The starting design was a 125-residue nanobody that lay with its CDR3 along an exposed strand of the target, a DUF1488 domain-containing protein from Methylobacterium. All structures were modelled, and every statement about binding rests on a computed assessment of the interface, not on measurement. Residues are numbered sequentially along each chain, not by an antibody scheme.

Target: MAHDGNSLQFDLEEVAPGEFIIAVAWREKKLGSLYLRGDRPYATAFLEAARRRIVLAIAGDGPGDVDGQVRRELIDLSRSLPQPRG

Starting design: QVQLVESGGGVVQTGDSLMLSCTVSGHTSSIYIMGWFRQTPRKQREFVAAINSVVDSTIYGNSVKGRFTVSRDNAKNMVYLRMNSLKPEDTAVYFCAVSNTASINGIGPRMFDYWGQGTQVTVSS

Structure prediction before any mutation:
């Protein structure tokens, strides 16, 4: 059996109506999560955009520090959070 | 494991101020958000305020915006809630909570991984 060449995994769970958690794992080790509000099509689209961004980040630097790269991308995504209106 | 202990609750009068504190201990290196929620017996736990532990940005629930301030002291691993202009509607058990889940938009109790036991705040007429 050849080993799985894709080791980066994303899981989407609706944890309450309109509230989603995207869990990110590398080789079955959970590295972090993202929380968002929306509907399922929005959450799915966000997951796909986040997946593409993270895959590109780890491909560009090689496989040496996937844990660090993924965690950095999660932080960067959260830094762009819109603030609630006053 | 992370442990949270709230303090500072009590009985005050309408218009008073009160400051709550939360001591955060244990494995705190991957905490992204620290926050406060409150609950009365008949309602779901309501979001009050939170602070992003990475960039110090804050977010407030609509019912407390302009009256409450959340802050933190990184050196002491503490988070605070200063409550001004208290109203009887602010009467609740207040919970400190922290999360290693990063928020893209919004905030709710389901994103928080660790919770304190709560401290009672009672605001008399």
């Amino acid at each position: 059996m050849a080993h799985d060449g894709n080791s980066l995994q994303f899981d989407l769970e609706e944890v309450a109506p309109g509230e989603f958690i995207i869990a990110v794992a590398w080789r079955e080790k959970k590295l972090g999560s993202l929380y968002l509000r929306g509907d399922r099509p929005y959450a799915t689209a966000f997951l796909e955009a986040a997946r593409r961004r993270i895959v590109l980040a780890i491909a560009g630097d090689g496989p040496g520090d996937v844990d660090g790269q993924v965690r950095r991308e999660l932080i960067d995504l959260s830094r762009s959070l819109p603030q609630p209106r006053g | 494991q992370v442990q949270l202990v709230e303090s500072g609750g009590g009985v005050v009068q309408t218009g008073d101020s009160l400051m709550l504190s939360c001591t955060v201990s244990g494995h705190t290196s991957s905490i992204y958000i620290m926050g406060w929620f409150r609950q009365t017996p008949r309602k779901q736990r309501e979001f009050v305020a939170a602070i992003n532990s990475v960039v110090d940005s804050t977010i407030y629930g609509n019912s407390v915006k302009g009256r409450f301030t959340v802050s933190r002291d990184n050196a002491k691993n503490m988070v605070y809630l200063r409550m001004n202009s208290l109203k009887p509607e602010d009467t609740a058990v207040y919970f400190c909570a922290v999360s290693n889940t990063a928020s893209i938009n919004g905030i709710g109790p389901r994103m928080f991984d660790y919770w304190g036991q709560g401290t009672q705040v009672t605001v008399s007429s």

Binder Ala102 and Ile104 formed main-chain hydrogen bonds with the target strand at Ser33 and Tyr35, and the Ile104 side chain lay among target Leu34, Phe46, Leu77 and Leu81. Binder Thr101, Asn105, Ile107 and Met111 also met this strand, while Arg110 reached target Val15 and Ala16. From CDR1 and CDR2, Tyr32, Val54 and Val55 rested on a target helix at Ile75 and Arg79. Each variant was made from the best design so far, its parent, and compared with it.

The first variant, A102V with N105W, scored far below the starting design and yielded no reliable pose. Binder Asn105 had lain against target Leu36 and hydrogen-bonded to the Arg37 backbone. A bulky indole may not fit there, although the branched valine could also have disturbed the strand pairing.

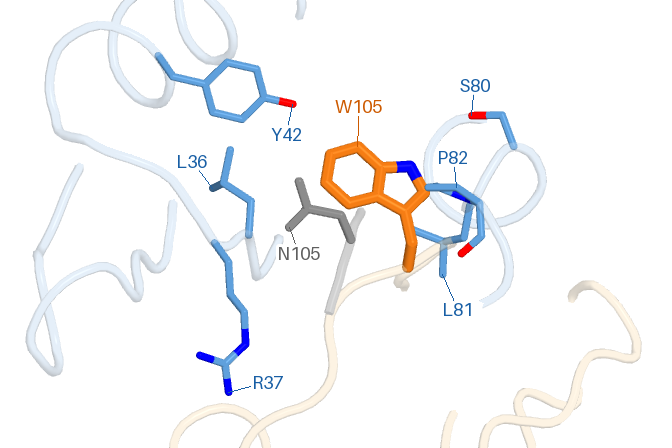
N105W laid onto the parent's pose near target Leu36, Arg37 and Tyr42, with the old side chain gray, the new one orange and target residues blue. Dashes in these pictures mark polar contacts in a single prediction; the description keeps to bonds found in a majority of the models.

V54E with A102L was computed to be favorable and became the parent. Leu102 kept the main-chain bonds of alanine and added contacts with Leu74, Ile75 and Ser78 on the target helix. Glu54 only grazed Ile75, where valine had packed, and binder Ile59 gained contact with target Pro82. The extra nonpolar surface buried by leucine was the likelier source of the gain.

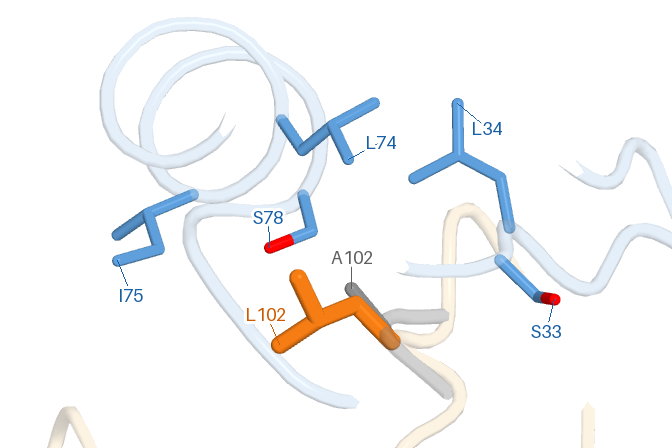
A102L beside target Leu34, Leu74, Ile75 and Ser78.

Predicted affinity rose again with S103I and I104V, and both were carried forward. Ile103 packed against target Leu81 and made a main-chain bond with Arg79, where serine had made only glancing contacts. The smaller Val104 gave up Leu77 and Ser78 but retained Leu34, Leu36, Phe46 and its bond to Tyr35. Binder Thr101 gained a hydrogen bond to target Ser33 and Leu102 reached Leu34, suggesting that the loop had settled more closely against the strand.

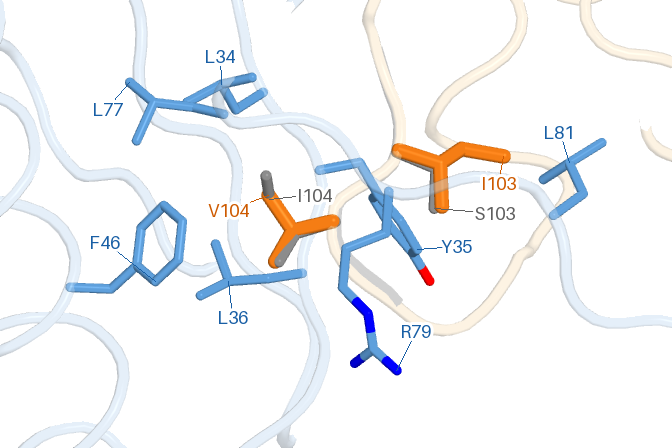
S103I and I104V with target Leu34, Leu36, Phe46, Arg79 and Leu81.

The variant combining E54V, a reversion, with N100D scored above its parent and replaced it. Binder positions 54 and 100 were only marginally in touch with target Ile75 and Ser33, respectively, both before and after, and Arg110 lost contact with target Ala16. The contacts did not explain the improvement.

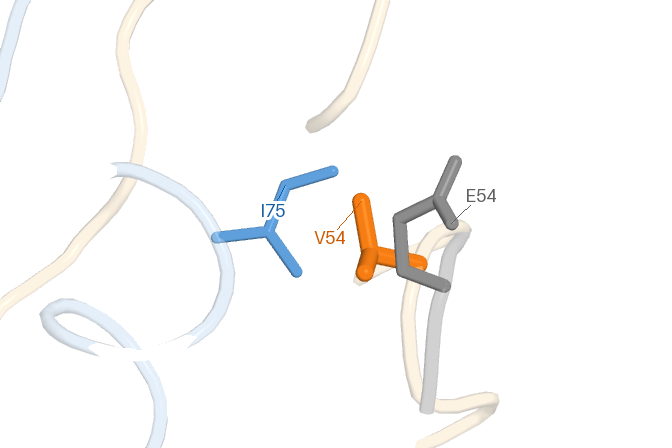
E54V near target Ile75.

L102H with I107W was predicted to destabilize the complex severely, and the parent was kept. The pose shifted. His102 preserved the strand pairing but lost target Leu34 and Ser78, while Trp107 reached target Pro82 and Pro84 and binder Val55 left Arg79. A polar imidazole was plausibly a poor replacement for leucine in this largely nonpolar site.

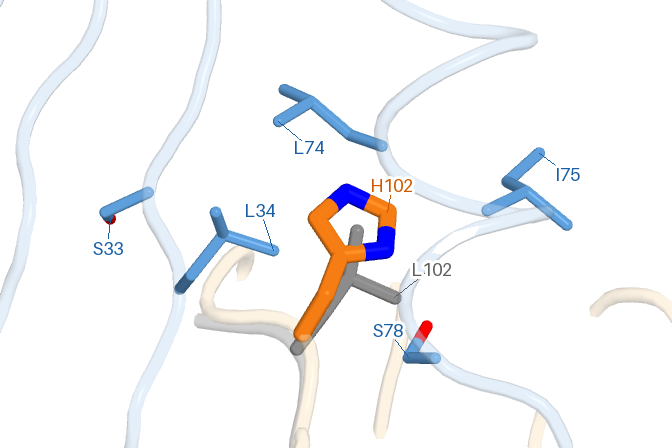
L102H among target Leu34, Leu74, Ile75 and Ser78.

L102F with I107T also scored far below the parent, and it could not be placed with confidence. Phenylalanine is hydrophobic, but its rigid ring may not fit between the target strand and helix as leucine did. Binder Ile107 had bonded to target Arg37 through its backbone, so the effect of threonine was unclear.

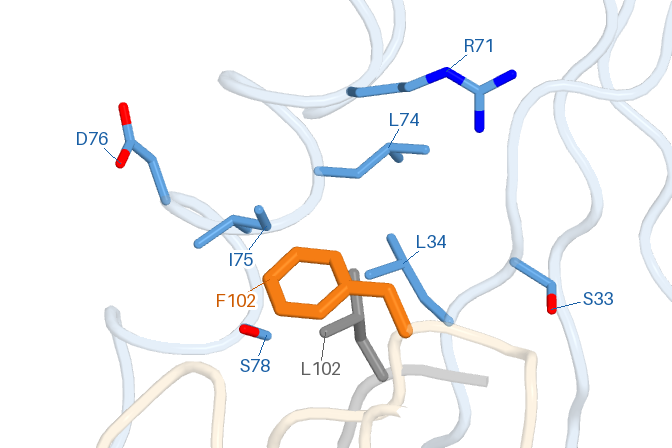
L102F laid onto the parent's pose near target Leu34, Leu74 and Ile75.

I59V with G106V was expected to give a much weaker binder, for which no dependable pose emerged. Binder Ile59 had no consistent target contact in the parent, and Gly106 only brushed target Tyr35 and Arg37. Glycine may have allowed a turn in CDR3 that valine could not adopt.

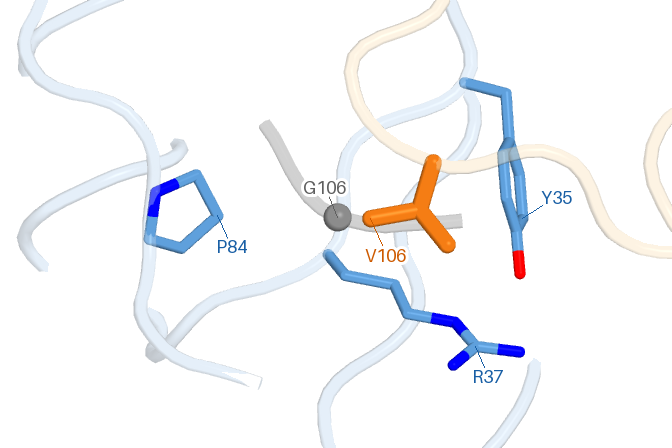
G106V near target Tyr35, Arg37 and Pro84.

Predicted affinity was far lower for V104L with I107Q, and the binding mode was uncertain. In the parent, Val104 sat among target Leu34, Leu36, Phe46 and Leu81. Valine and isoleucine both branch next to the backbone and favor strand geometry, whereas leucine branches farther out and may have fitted less well. A contribution from Gln107 could not be excluded.

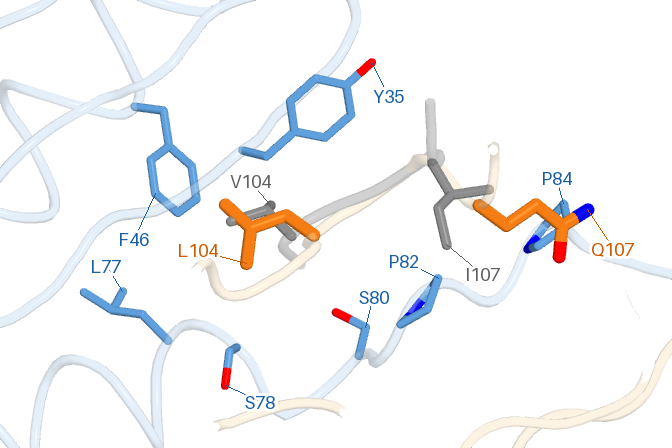
V104L and I107Q with target Tyr35, Phe46, Leu77 and Pro82.

T101Q with V104Y was computed to be highly unfavorable and gave no credible pose. Binder Thr101 had hydrogen-bonded to target Ser33 and packed along the strand, a close fit that the longer glutamine might not reproduce. Tyrosine was probably too large and polar for the pocket that held Val104.

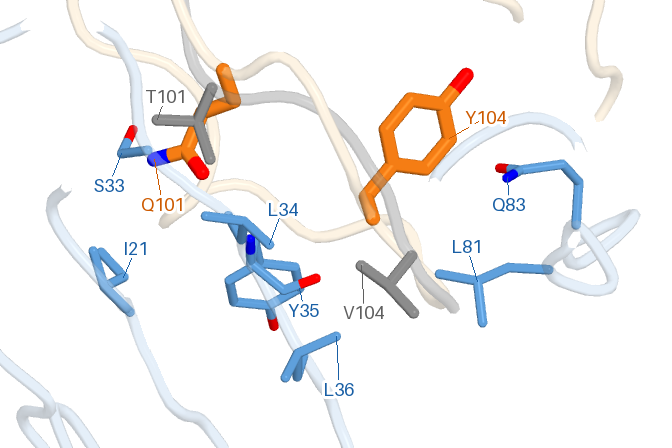
T101Q and V104Y with target Ser33, Leu34, Tyr35 and Leu36.

The variant carrying G106F and G108F scored far below the parent, again without a trustworthy pose. Both glycines had passed lightly over target Tyr35 and Arg37. Aromatic rings could have crowded these residues or restricted the bend of the loop.

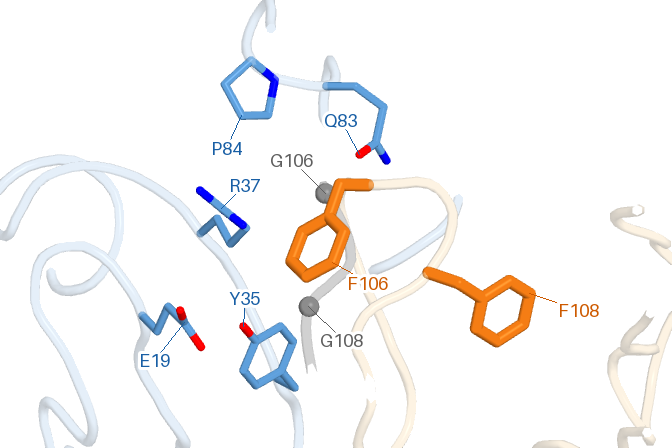
G106F and G108F near target Glu19, Tyr35 and Arg37.

A large drop in predicted affinity followed V55D with G108I, and the model found no convincing placement. Binder Val55 had packed against target Arg79. Aspartate could in principle pair with that arginine, but any such benefit was evidently insufficient in a variant that also lost the flexibility of Gly108.

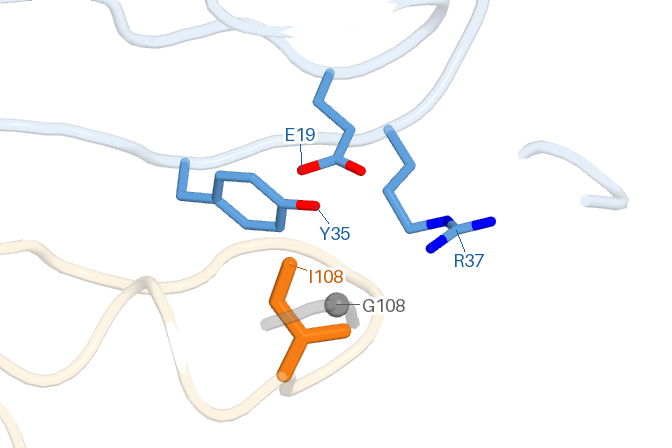
G108I near target Glu19, Tyr35 and Arg37.

V55Q with R110I was predicted to destabilize the complex greatly. Neither new residue held a consistent contact, so the binder lost the packing of Val55 on target Arg79 and the hydrogen bond from Arg110 to the target Val15 backbone, which an isoleucine side chain cannot make. The Thr101 bond to target Ser33 also disappeared. A new salt bridge from binder Asp100 to target Lys30 apparently did not compensate.

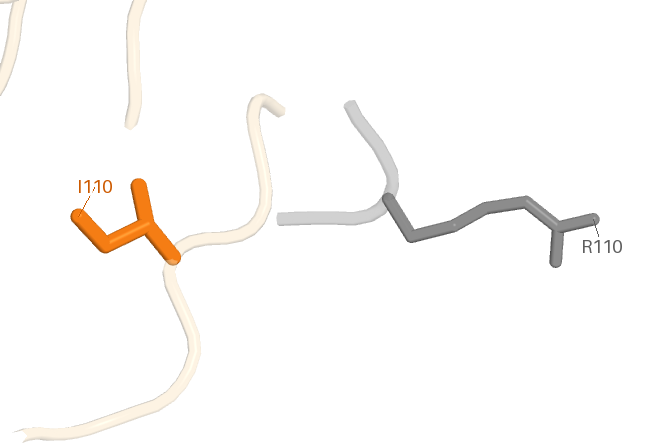
R110I, with the parent laid onto the new pose and no target residue close enough to be drawn.

I107W with M111S scored far below the parent. The pose moved, Trp107 lost the backbone bond to target Arg37, and the short Ser111 scarcely reached target Tyr35, against which methionine had packed. Binder Arg110 exchanged target Val15 for a salt bridge with Glu19. Together these changes suggested a looser hold by this end of CDR3.

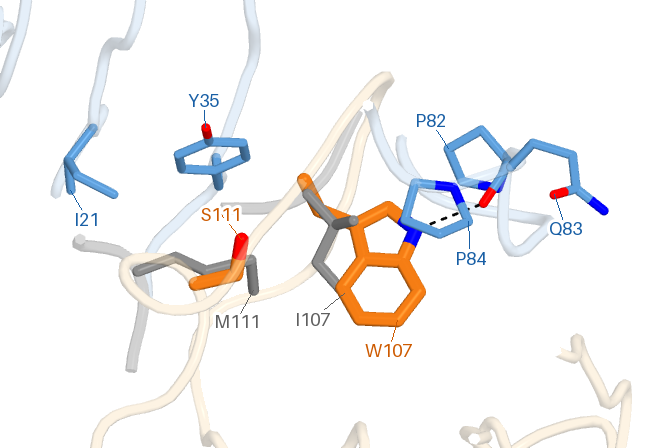
I107W and M111S with target Ile21, Tyr35 and Pro84.

The T101V and N105F variant was expected to bind much more weakly and had no well-defined pose. Valine resembles threonine in shape but lacks the hydroxyl for bonding to target Ser33. Phenylalanine likewise lacks the amide with which Asn105 bound the target Arg37 backbone. Either loss could have mattered.

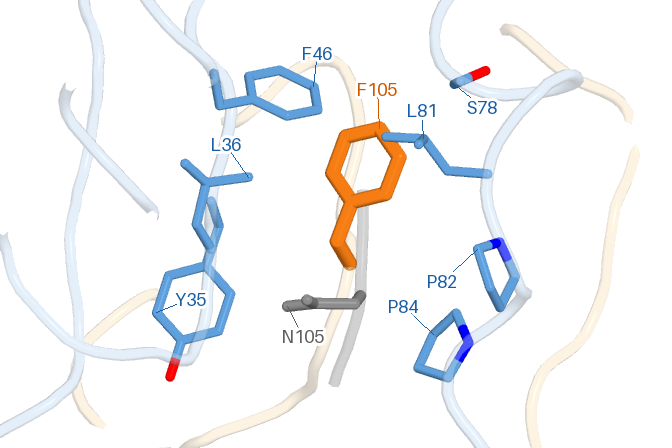
N105F near target Tyr35, Leu36 and Phe46.

V55L with G108S was computed to be strongly unfavorable. In a shifted pose, Leu55 packed on target Ile75 instead of Arg79, Ser108 no longer brushed target Arg37, and binder Arg110 traded its bond to Val15 for a salt bridge with Glu19. Even these modest enlargements appeared sufficient to displace the binder.

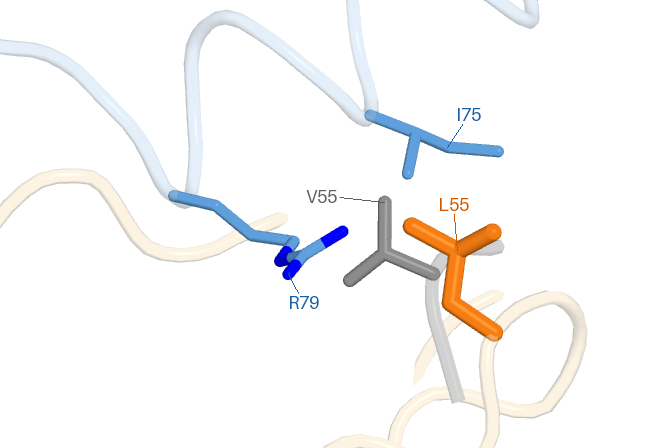
V55L near target Ile75 and Arg79, with the parent laid onto the new pose.

For L102R with N105G, predicted affinity fell sharply and no pose was reliable. Arginine would bring a charge into the site lined by target Leu34, Leu74 and Ile75, while glycine removed the side chain that had engaged target Leu36 and Arg37. Both were plausible causes.

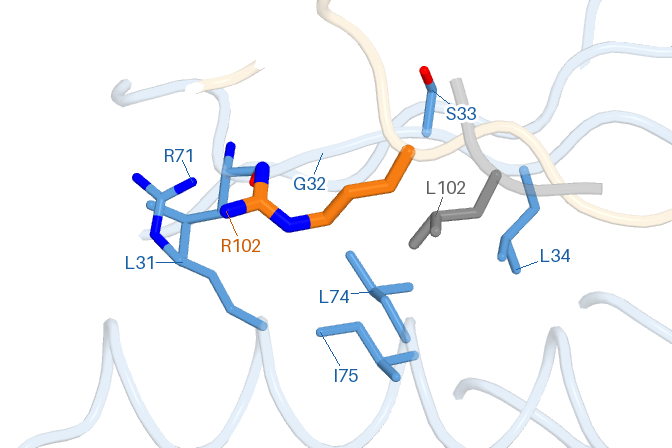
L102R laid onto the parent's pose near target Leu34, Arg71, Leu74 and Ile75.

I103T with N105F scored far below the parent and likewise could not be positioned confidently. In this parent, Ile103 made only light contact with target Tyr35, Ser78 and Gln83. Loss of the Asn105 hydrogen bond was therefore the more apparent explanation, though it was not tested alone.

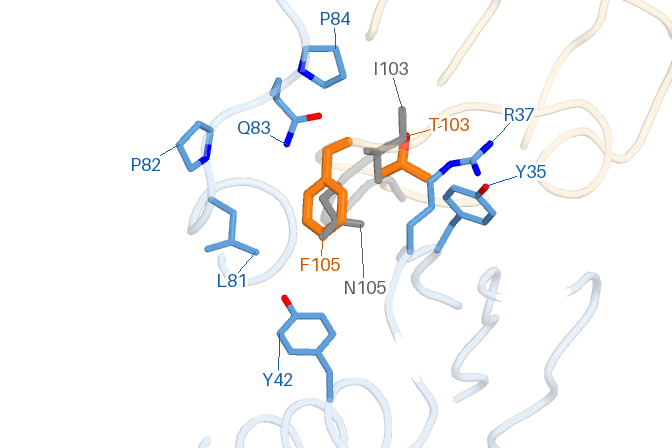
I103T and N105F laid onto the parent's pose near target Tyr35, Arg37 and Leu81.

N105F with R110V was also expected to be a far weaker binder. Phe105 packed on target Leu36, Arg37 and Pro84, and Val110 still touched Val15, but both side-chain hydrogen bonds to the target backbone were gone. Binder Tyr32 gained a hydrogen bond to target Arg71, and Asp100 a salt bridge with Lys30. Neither these nor the retained packing seemed to replace what was lost.

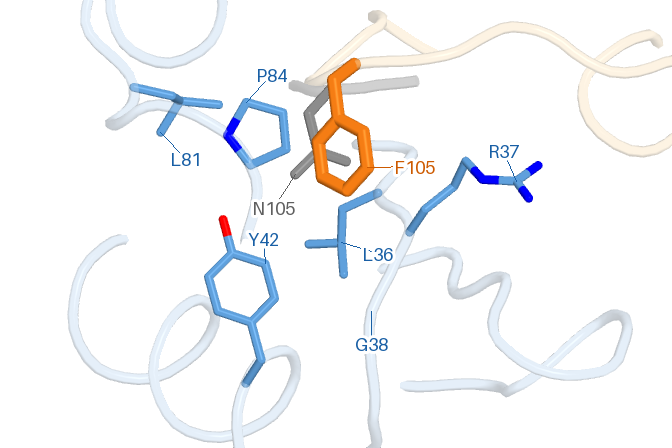
N105F beside target Leu36, Arg37 and Pro84.

T58H with M111S scored below the parent, though not drastically. Binder position 58 made no stable contact with either side chain. Ser111 still met target Tyr35, but Arg110 again lost its bond to Val15, while gaining Ala16 and Glu19. The smaller surface of serine and the repositioned arginine may account for the decline.

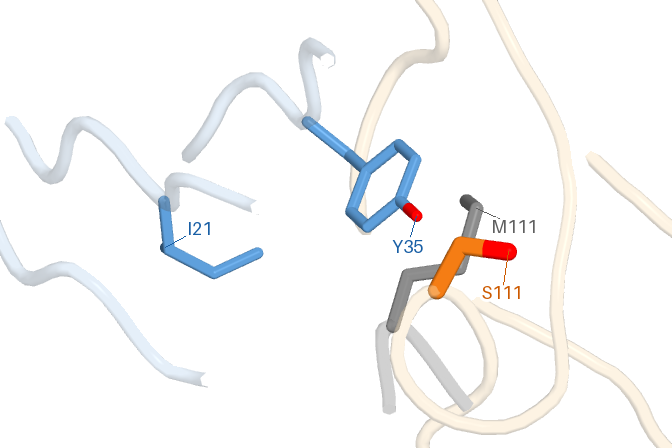
M111S beside target Ile21 and Tyr35.

The best design was thus the fourth variant, which differed from the start by N100D, A102L, S103I and I104V. It scored far above the starting design, and its interface was predicted with confidence.

Final design: QVQLVESGGGVVQTGDSLMLSCTVSGHTSSIYIMGWFRQTPRKQREFVAAINSVVDSTIYGNSVKGRFTVSRDNAKNMVYLRMNSLKPEDTAVYFCAVSDTLIVNGIGPRMFDYWGQGTQVTVSS

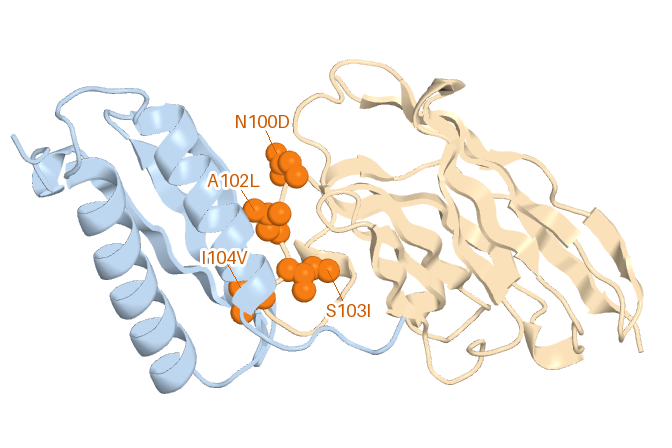
The final complex, with the target pale blue, the binder pale orange and the side chains that differ from the start as orange spheres.

Overall, the predictions favored a CDR3 that paired its backbone with target Ser33 and Tyr35 and placed aliphatic side chains between that strand and the neighboring helices. Leucine suited binder position 102, against target Leu34, Leu74 and Ile75, and a compact valine suited position 104, against Leu34, Leu36, Phe46 and Leu81. Around this core, the favored design used Thr101, Asn105 and Arg110 to hydrogen-bond with target Ser33 and the backbones of Arg37 and Val15. Binder Met111 covered target Tyr35, and Val55 rested on Arg79. Ile103 and Asp100 arrived with predicted gains but kept no firm contacts.

The predictions disfavored aromatic or charged residues at 102, leucine or tyrosine at 104, loss of the hydrogen-bonding side chains, and replacement of Gly106, Ile107 or Gly108. New peripheral salt bridges did not rescue variants that had lost these features. Because substitutions were always made in pairs, each preference for a single position remains an inference.